Biochemist: The target is a blue (type 1) copper domain-containing protein from Acetobacteraceae, possibly just one domain of it.

Target sequence: MSLPPMRRRELFAGAALTLAVIPAARAATARIVIDDYAFQPMELRIAAGTAVTWENRDSSPHNVVSSATPRVFRSRTMGTGEGFSFTFAEPGTYRYFCSLHPHMQAVVMVT

Starting nanobody, numbered sequentially along the chain: EVQLVESGGGVVQPGGSLRLSCVASRIFFSDSAIAWYRQTPGNQRDWLATILSSGIKFYADSVKGRFTVSRDNAKNTVYLQMNSLRPEDTALYYCRDLWYKYWGQGTLVTVSS

Structure prediction before any mutation:
């Protein structure tokens, strides 16, 4: 007695499961450089869903800390050449700073 | 060839107010940010406030609620409104362009009782 073939009936009963081929939006990316005790740029404008990567090119350690309460993001302390990434899913204004150097203030504007 | 010129310093009594101006020549970047610092007799330059070209503002905790930074982009001018001044606010006040890293020459504020 041979194994019967598994016949699968498609659940696509005429009303299409319209998983239309929606072109996947390319994941937008952006970069912030930390150099000379500054975030570059200090004001970054991005679309929701953008992944932002910070890279510390300064000889001093720095971090990236959301100014919100509670914090939306917080990096570890980064030595030279180290980085941090965060994806901004929701529209809004995201102020942040380096907690080691409070004058280092910046913002990500998400629309 | 960026130049920053502070003005508006002077002598005031405790509780008084002053408005400082920082006129920037030849700063022409959309991302230009201006910060205010002060240098006290103890020789530390302390950050006070930053304003971005968009008008977004940041304040040090020591001056939050007393000082207000503003800008007029058409005039390339940034202002520091200082209220409820105290003797410990006596300092040389500088503006700084954060893109070019230039300092102004400073304007002296003396708060004397």
């Amino acid at each position: 007695m041979s194994l019967p073939p598994m016949r699968r009936r498609e659940l696509f009963a005429g009303a299409a499961l319209t998983l239309a081929v929606i072109p996947a939006a390319r994941a937008a990316t952006a970069r912030i450089v930390i150099d000379d005790y500054a975030f570059q740029p200090m004001e970054l404008r991005i679309a929701a869903g953008t992944a932002v990567t910070w890279e510390n090119r300064d000889s001093s350690p720095h971090n990236v800390v959301s100014s919100a309460t509670p914090r939306v993001f917080r990096s570890r302390t980064m030595g030279t050449g180290e980085g941090f990434s965060f994806t901004f899913a929701e529209p809004g204004t995201y102020r942040y700073f380096c907690s080691l150097h409070p004058h280092m203030q910046a913002v990500v504007m998400v629309t | 060839e960026v130049q920053l010129v502070e003005s508006g310093g002077g002598v005031v009594q405790p509780g008084g107010s002053l408005r400082l101006s920082c006129v920037a020549s030849r700063i022409f970047f959309s991302d230009s940010a201006i910060a205010w610092y002060r240098q006290t007799p103890g020789n530390q330059r302390d950050w006070l406030a930053t304003i971005l070209s968009s008008g977004i503002k940041f304040y040090a905790d020591s001056v939050k609620g007393r000082f207000t930074v503003s800008r007029d982009n058409a005039k390339n001018t940034v202002y520091l409104q200082m209220n409820s001044l105290r003797p410990e606010d006596t300092a040389l006040y500088y503006c700084r362009d954060l893109w070019y890293k230039y300092w102004g020459q400073g304007t002296l504020v003396t708060v004397s009782s």

Where is the site?

Structural biologist: It spans target strand residues, including Glu43, Arg45, Thr93, Arg95, Gln105 to Val107 and Met109, and loop residues Asp36, Met42, Pro102 and His103. All structures and binding changes here are computed, with none confirmed by measurement.

Biochemist: Each trial edits the current lead, initially the starting nanobody. Is Ser54Arg with Ile56Lys, both in CDR2, predicted to be deleterious to binding?

Structural biologist: Yes, severely. In the lead, Ser54 hydrogen-bonds to target Glu43 and Ile56 rests against target Met109. The variant cannot be placed reliably. Long cationic side chains may fit poorly near the target's arginines.

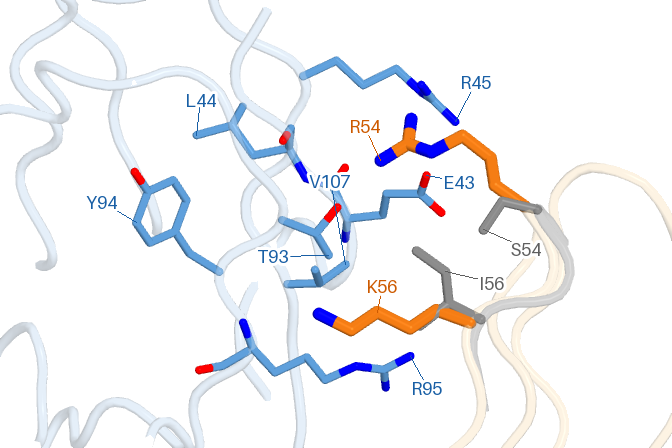
Ser54Arg and Ile56Lys laid onto the earlier pose near target Glu43, Arg45 and Arg95, with old side chains gray, new ones orange and target residues blue. These views use one predicted model apiece and draw its polar contacts as dashes; only those that persist from model to model count as bonds in the text.

Biochemist: Is Lys57Thr in CDR2 with Tyr100Thr in CDR3 worth synthesizing for tighter binding?

Structural biologist: Likely yes; predicted binding improves, and this becomes the current lead. Position 57 keeps its backbone hydrogen bond to target Arg95, and neither residue at 100 makes steady contact. Removing a positive charge near Arg95 might help, but the contacts don't explain the gain.

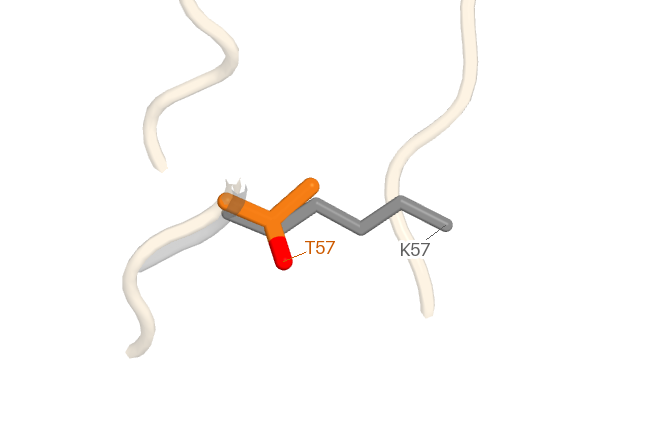
Lys57Thr, with no target residue close enough to draw.

Biochemist: Is the Ile56Asn, Phe58Val, Lys101His variant a poorer predicted binder than the current lead?

Structural biologist: Yes, much poorer, and its placement is uncertain. In the lead, Ile56 covers target Val107 and Met109, Phe58 lies against target Arg95, Gln105 and Ala106, and CDR3's Lys101 forms a salt bridge with target Asp36. The edits give up nonpolar surface and charge together, so either could matter.

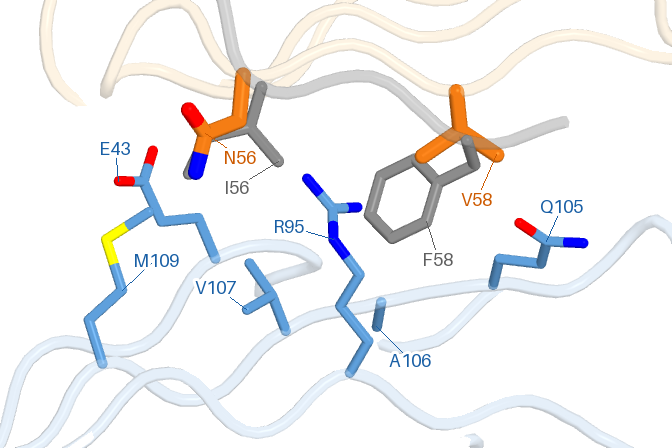
Phe58Val and Ile56Asn near target Arg95, Gln105, Val107 and Met109.

Biochemist: Could Thr50Arg with Ser54Asp give a tighter hold?

Structural biologist: No, a far looser one is predicted, with no dependable binding geometry. CDR2's Thr50 only grazes target Met42, and arginine may be too large there. Aspartate would also bring a negative charge to where Ser54 bonds with the negative target Glu43.

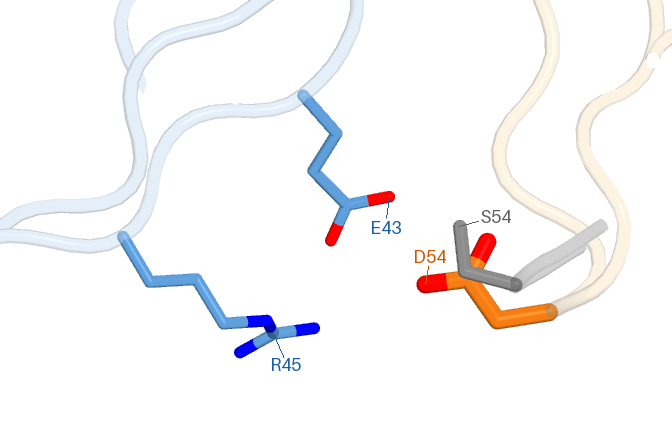
Ser54Asp laid onto the earlier pose beside target Glu43 and Arg45.

Biochemist: Is Thr50Val with Ser54Gly expected to increase affinity?

Structural biologist: No; a large decrease is expected, and the complex is poorly defined. Both edits remove a hydroxyl, including the one bonding to target Glu43. Glycine may also loosen CDR2.

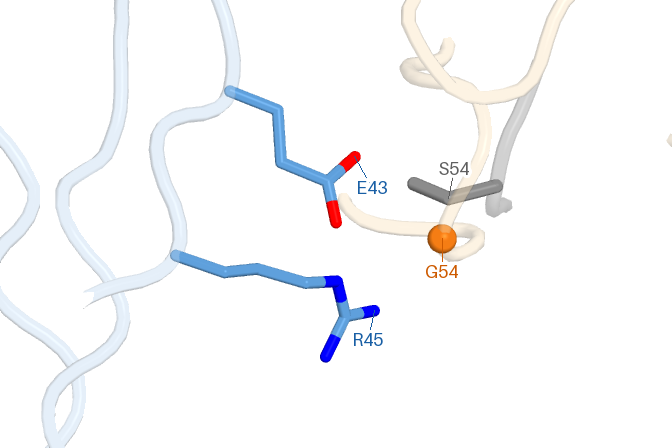
Ser54Gly beside target Glu43 and Arg45.

Biochemist: Is Thr50Ala with Phe58Tyr deleterious in the prediction?

Structural biologist: Yes, strongly, and no convincing arrangement emerges. Tyrosine's hydroxyl may not fit where Phe58 meets target Arg95, Gln105 and Ala106. Alternatively, Thr50 may support the binder's shape despite its marginal contact, since each variant replacing it fares badly.

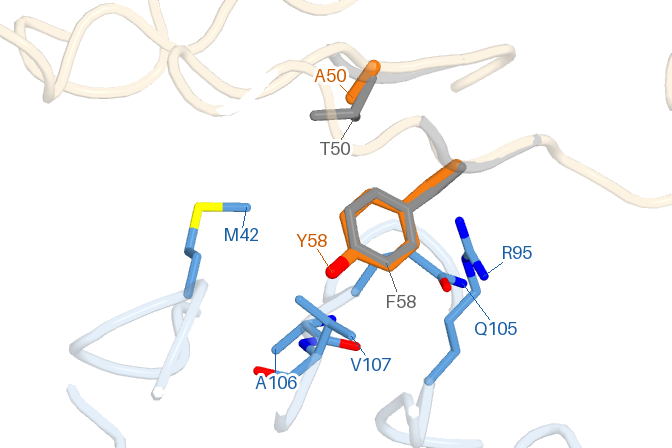
Phe58Tyr and Thr50Ala laid onto the earlier pose near target Met42, Arg95 and Gln105.

Biochemist: Would Ser54Ala with Trp99Tyr be worth making?

Structural biologist: Likely yes; it is predicted to bind better and becomes the current lead. Ala54 bonds to target Glu43 through its backbone, while the binder's Ser53 gains backbone and side-chain hydrogen bonds to that glutamate. In CDR3, Tyr99 settles against target Met42, where tryptophan had no steady contact. Either edit could be responsible, but the hydroxyl at 54 appears dispensable here.

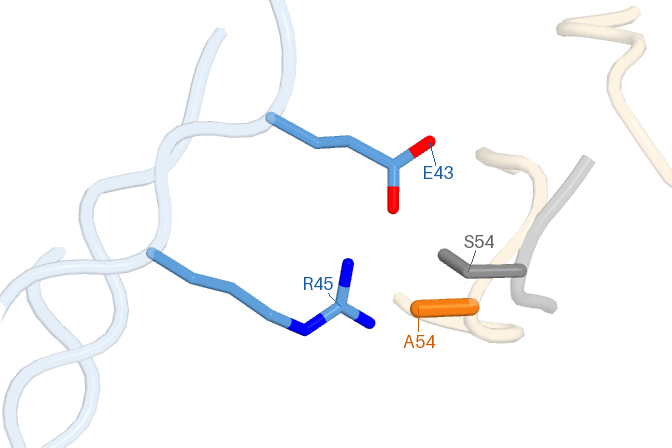
Ser54Ala beside target Glu43 and Arg45.

Biochemist: Does Phe28Asp with Asp31Tyr, in CDR1, make a poorer binder?

Structural biologist: No, a roughly equivalent one by prediction, so the lead stays. Neither position steadily touches the target before or after, which may explain why such different chemistry is tolerated.

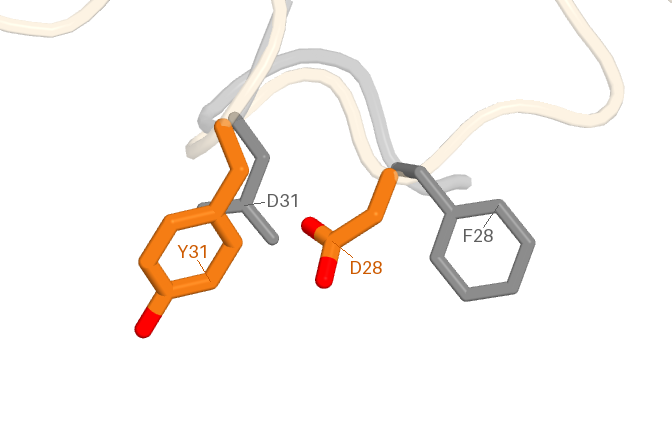
Phe28Asp and Asp31Tyr, with no target residue close enough to draw.

Biochemist: Could Leu52Lys with Lys101His tighten the hold?

Structural biologist: No, the modelled hold is far looser, and the binder's position is unresolved. CDR2's Leu52 lies against target Met42 and Glu43; lysine might pair with the glutamate but would bring charge against the methionine. Histidine at 101, shorter and mostly neutral, is unlikely to preserve the salt bridge to target Asp36.

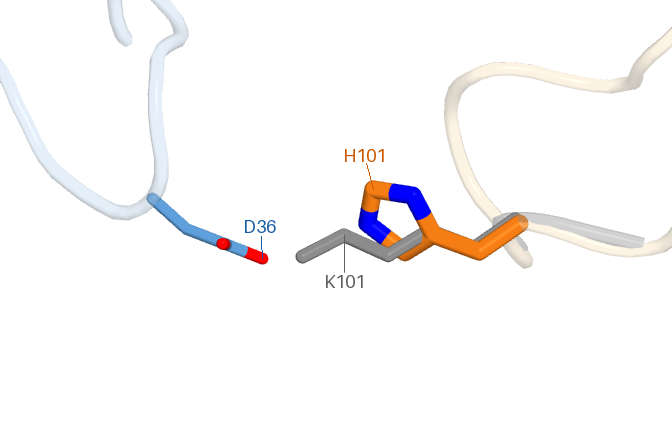
Lys101His laid onto the earlier pose beside target Asp36.

Biochemist: Should we expect higher affinity from Leu52Ile with Ile56Phe?

Structural biologist: No, a steep decrease is expected. Ile52 still meets target Met42 and Glu43, and Phe56 adds target Thr93 to its Val107 and Met109 contacts. However, the binder's Phe58 loses target Arg95. Perhaps the new ring displaces its neighbor, or the altered branching at 52 fits less well.

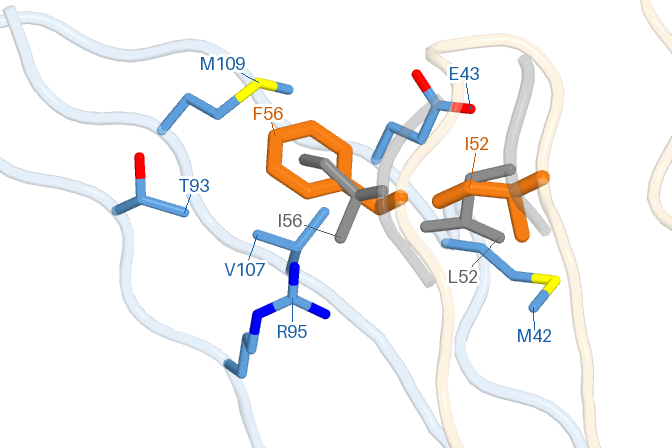
Ile56Phe and Leu52Ile near target Met42, Glu43, Thr93, Val107 and Met109.

Biochemist: Is Leu52Ser with Leu98Asn predicted to harm binding?

Structural biologist: Yes, greatly. Both leucines touch target Met42 in the lead. Ser52 gains a hydrogen bond to target Glu43 but leaves Met42, Asn98 has no steady contact, and the binder's Tyr99 also lets go. Its Phe58 now reaches Met42, apparently without making up for the lost hydrophobic cover.

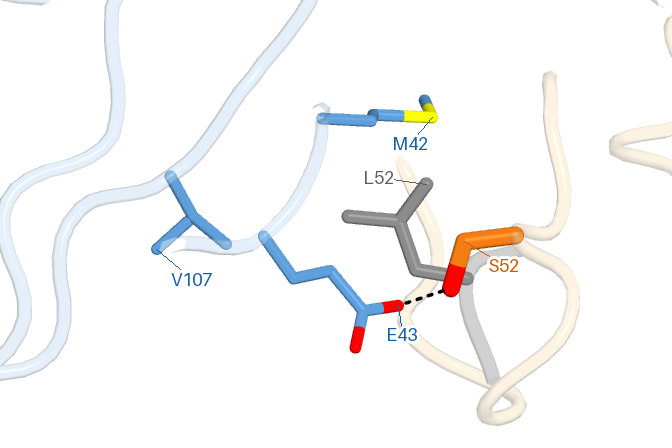
Leu52Ser near target Met42, Glu43 and Val107.

Biochemist: Is Ser53Tyr with Phe58Leu worth synthesizing?

Structural biologist: No, it is predicted to bind far worse, with no trustworthy placement. Tyrosine probably cannot reproduce Ser53's close hydrogen bonding to target Glu43, and leucine lacks the flat face Phe58 offers target Arg95, Gln105 and Ala106.

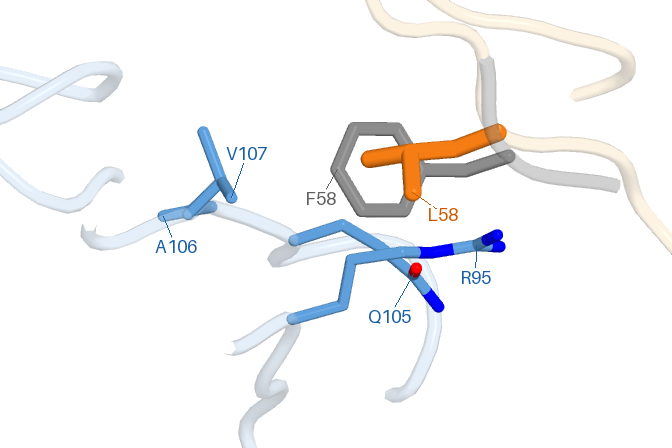
Phe58Leu near target Arg95, Gln105, Ala106 and Val107.

Biochemist: Is the Phe29Val, Asp31Tyr, Ala54Ser variant a poorer binder than the current lead?

Structural biologist: No, it is a better predicted binder and becomes the current lead. Ser54 keeps the backbone bond to target Glu43 and adds a side-chain one, now alongside Ser53. Positions 29 and 31 still make no steady contact, though the binder's nearby Ala33 gains target Met42. The restored hydroxyl is a plausible contributor, but CDR1 may help indirectly.

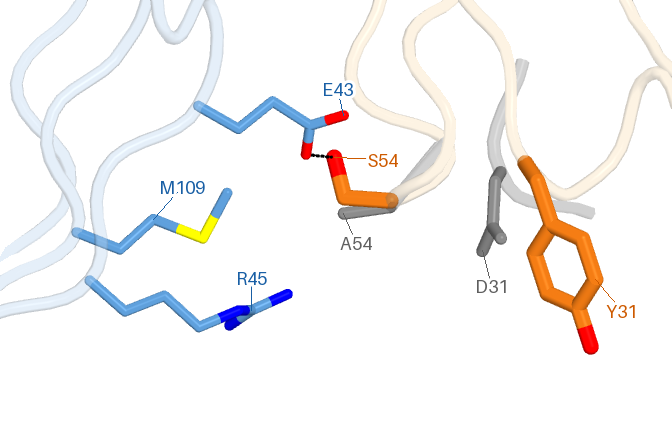
Ala54Ser and Asp31Tyr, with target Glu43, Arg45 and Met109.

Biochemist: Might Ile56Tyr with Lys101Arg hold the target more tightly?

Structural biologist: No, far more loosely, by prediction. Tyr56 keeps target Val107 and Met109, reaches Arg95 and hydrogen-bonds to Thr93. The binder's Thr57, now only marginally touching in the lead, regains its backbone bond to Arg95. Arg101 keeps the salt bridge to target Asp36 but loses lysine's bond to that residue's backbone. These contacts don't explain so large a drop, though an aromatic at 56 again accompanies a loss.

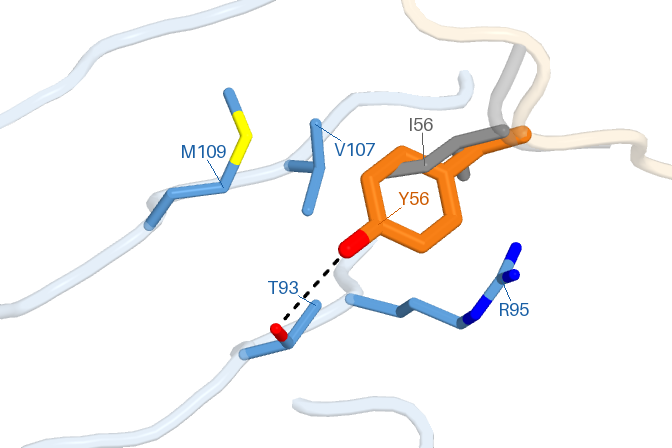
Ile56Tyr near target Thr93, Arg95, Val107 and Met109.

Biochemist: Is an increase in affinity expected from Thr57Val with Phe58Leu?

Structural biologist: No, a large decrease is expected. Val57, like threonine, only brushes target Arg95. Leu58 retains target Arg95 and Gln105 but misses Ala106, and the binder's Ala33 loses target Met42. Leucine may fill the ring's space incompletely, although it is never tested alone.

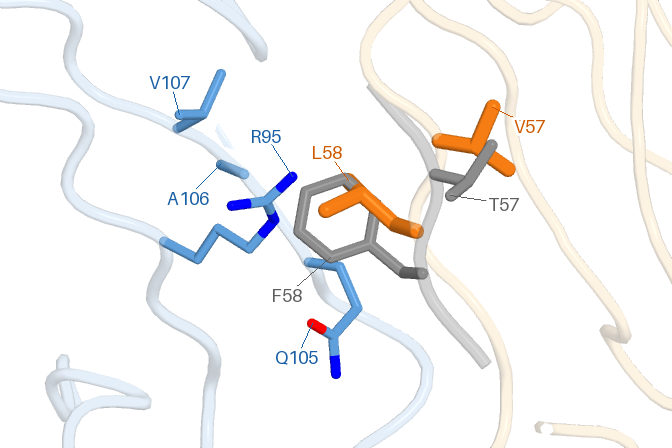
Phe58Leu and Thr57Val near target Arg95, Gln105 and Ala106.

Biochemist: Are Leu52Pro, Leu98Ile and Tyr99Thr together deleterious?

Structural biologist: Yes, the predicted loss is large, and the complex cannot be modelled with confidence. All three original side chains touch target Met42. Proline may distort CDR2, isoleucine changes the branching, and threonine removes a ring, so the cover over that methionine probably suffers.

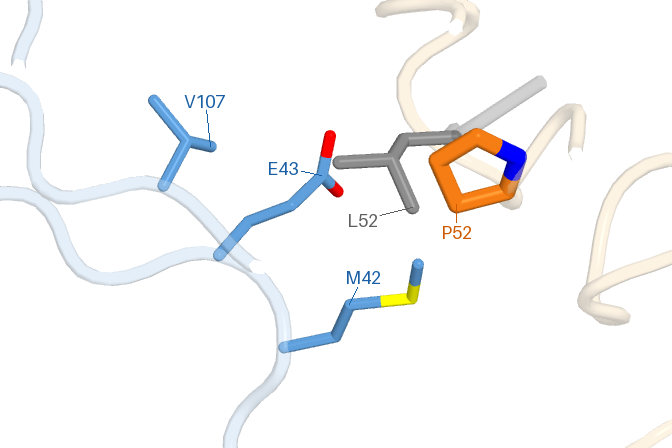
Leu52Pro near target Met42, Glu43 and Val107.

Biochemist: Would Ser53Tyr, Ser54Lys and Thr57Tyr together merit synthesis?

Structural biologist: No, predicted binding is far worse, and the geometry is uncertain. Both serines that grip target Glu43 give way to long side chains, and Tyr57 adds bulk near target Arg95. Lysine could complement Glu43, but close hydrogen bonding may matter more than charge.

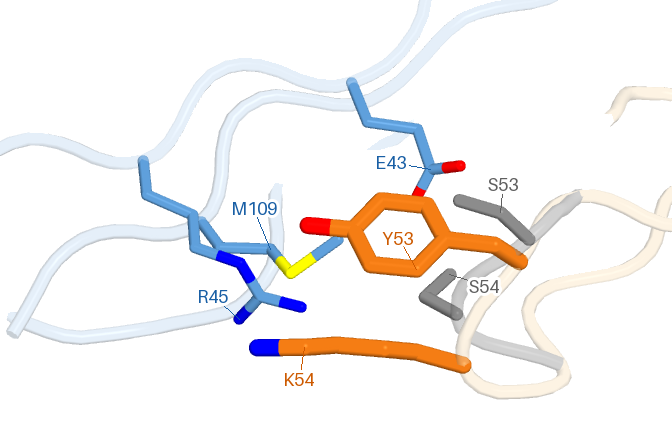
Ser54Lys and Ser53Tyr laid onto the earlier pose near target Glu43, Arg45 and Met109.

Biochemist: Is the Ser53His, Ser54Glu, Leu98Phe variant a poorer binder?

Structural biologist: Yes, much poorer in the prediction. His53 keeps a side-chain bond to target Glu43 but loses the backbone one. Glu54 keeps its backbone bond and gains a salt bridge with target Arg45, yet sits close to Glu43's like charge. Phe98 still touches target Met42, but the binder's Tyr99 no longer does. Repulsion and crowding may outweigh both the salt bridge and Thr57's regained backbone bond to target Arg95.

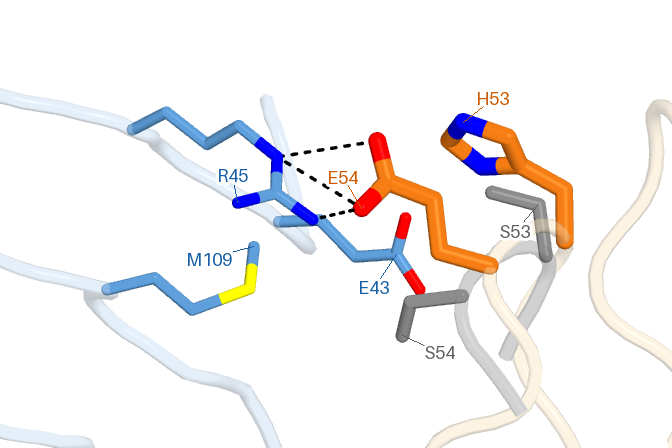
Ser54Glu and Ser53His near target Glu43, Arg45 and Met109.

Biochemist: Which design is best overall?

Structural biologist: The one carrying Phe29Val, Asp31Tyr, Lys57Thr, Trp99Tyr and Tyr100Thr, with serine restored at 54. It is predicted to bind far better than the start, with a confidently modelled interface.

Final sequence: EVQLVESGGGVVQPGGSLRLSCVASRIFVSYSAIAWYRQTPGNQRDWLATILSSGITFYADSVKGRFTVSRDNAKNTVYLQMNSLRPEDTALYYCRDLYTKYWGQGTLVTVSS

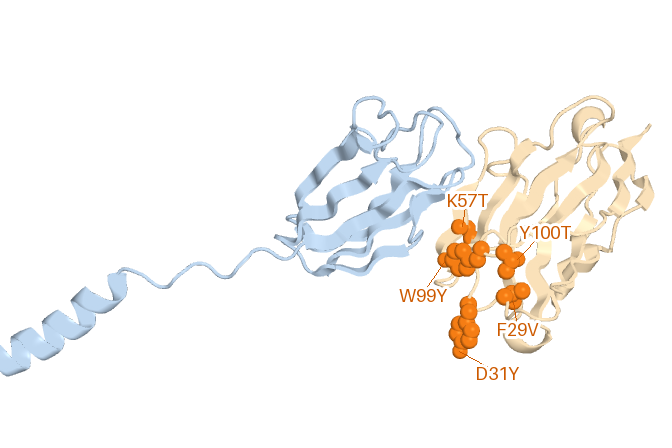
The final complex, with the target pale blue, the binder pale orange and side chains that differ from the start as orange spheres.

Biochemist: What does this target want from a binder?

Structural biologist: The predictions favor nonpolar cover over target Met42, supplied by Ala33, Leu52, Leu98 and Tyr99, and small hydrogen-bond donors at target Glu43, supplied by Ser53 and Ser54. Alanine at 54 is also workable. They favor aliphatic Ile56 over target Val107 and Met109, the Phe58 ring against target Arg95, Gln105 and Ala106, and Lys101 paired with target Asp36. Framework Trp47 rests on target Pro102, His103 and Gln105, but is never varied.

Because edits always come in groups, preferences at single positions are inferences. The predictions argue against bulky or charged residues at 53 and 54, polar replacements for the leucines around target Met42, aromatics at 56, and replacing Thr50, Phe58 or Lys101. Binder positions without steady contact, such as 28, 29, 31 and 100, look more tolerant. At the interface, they favor keeping a close fit over adding contacts with larger side chains.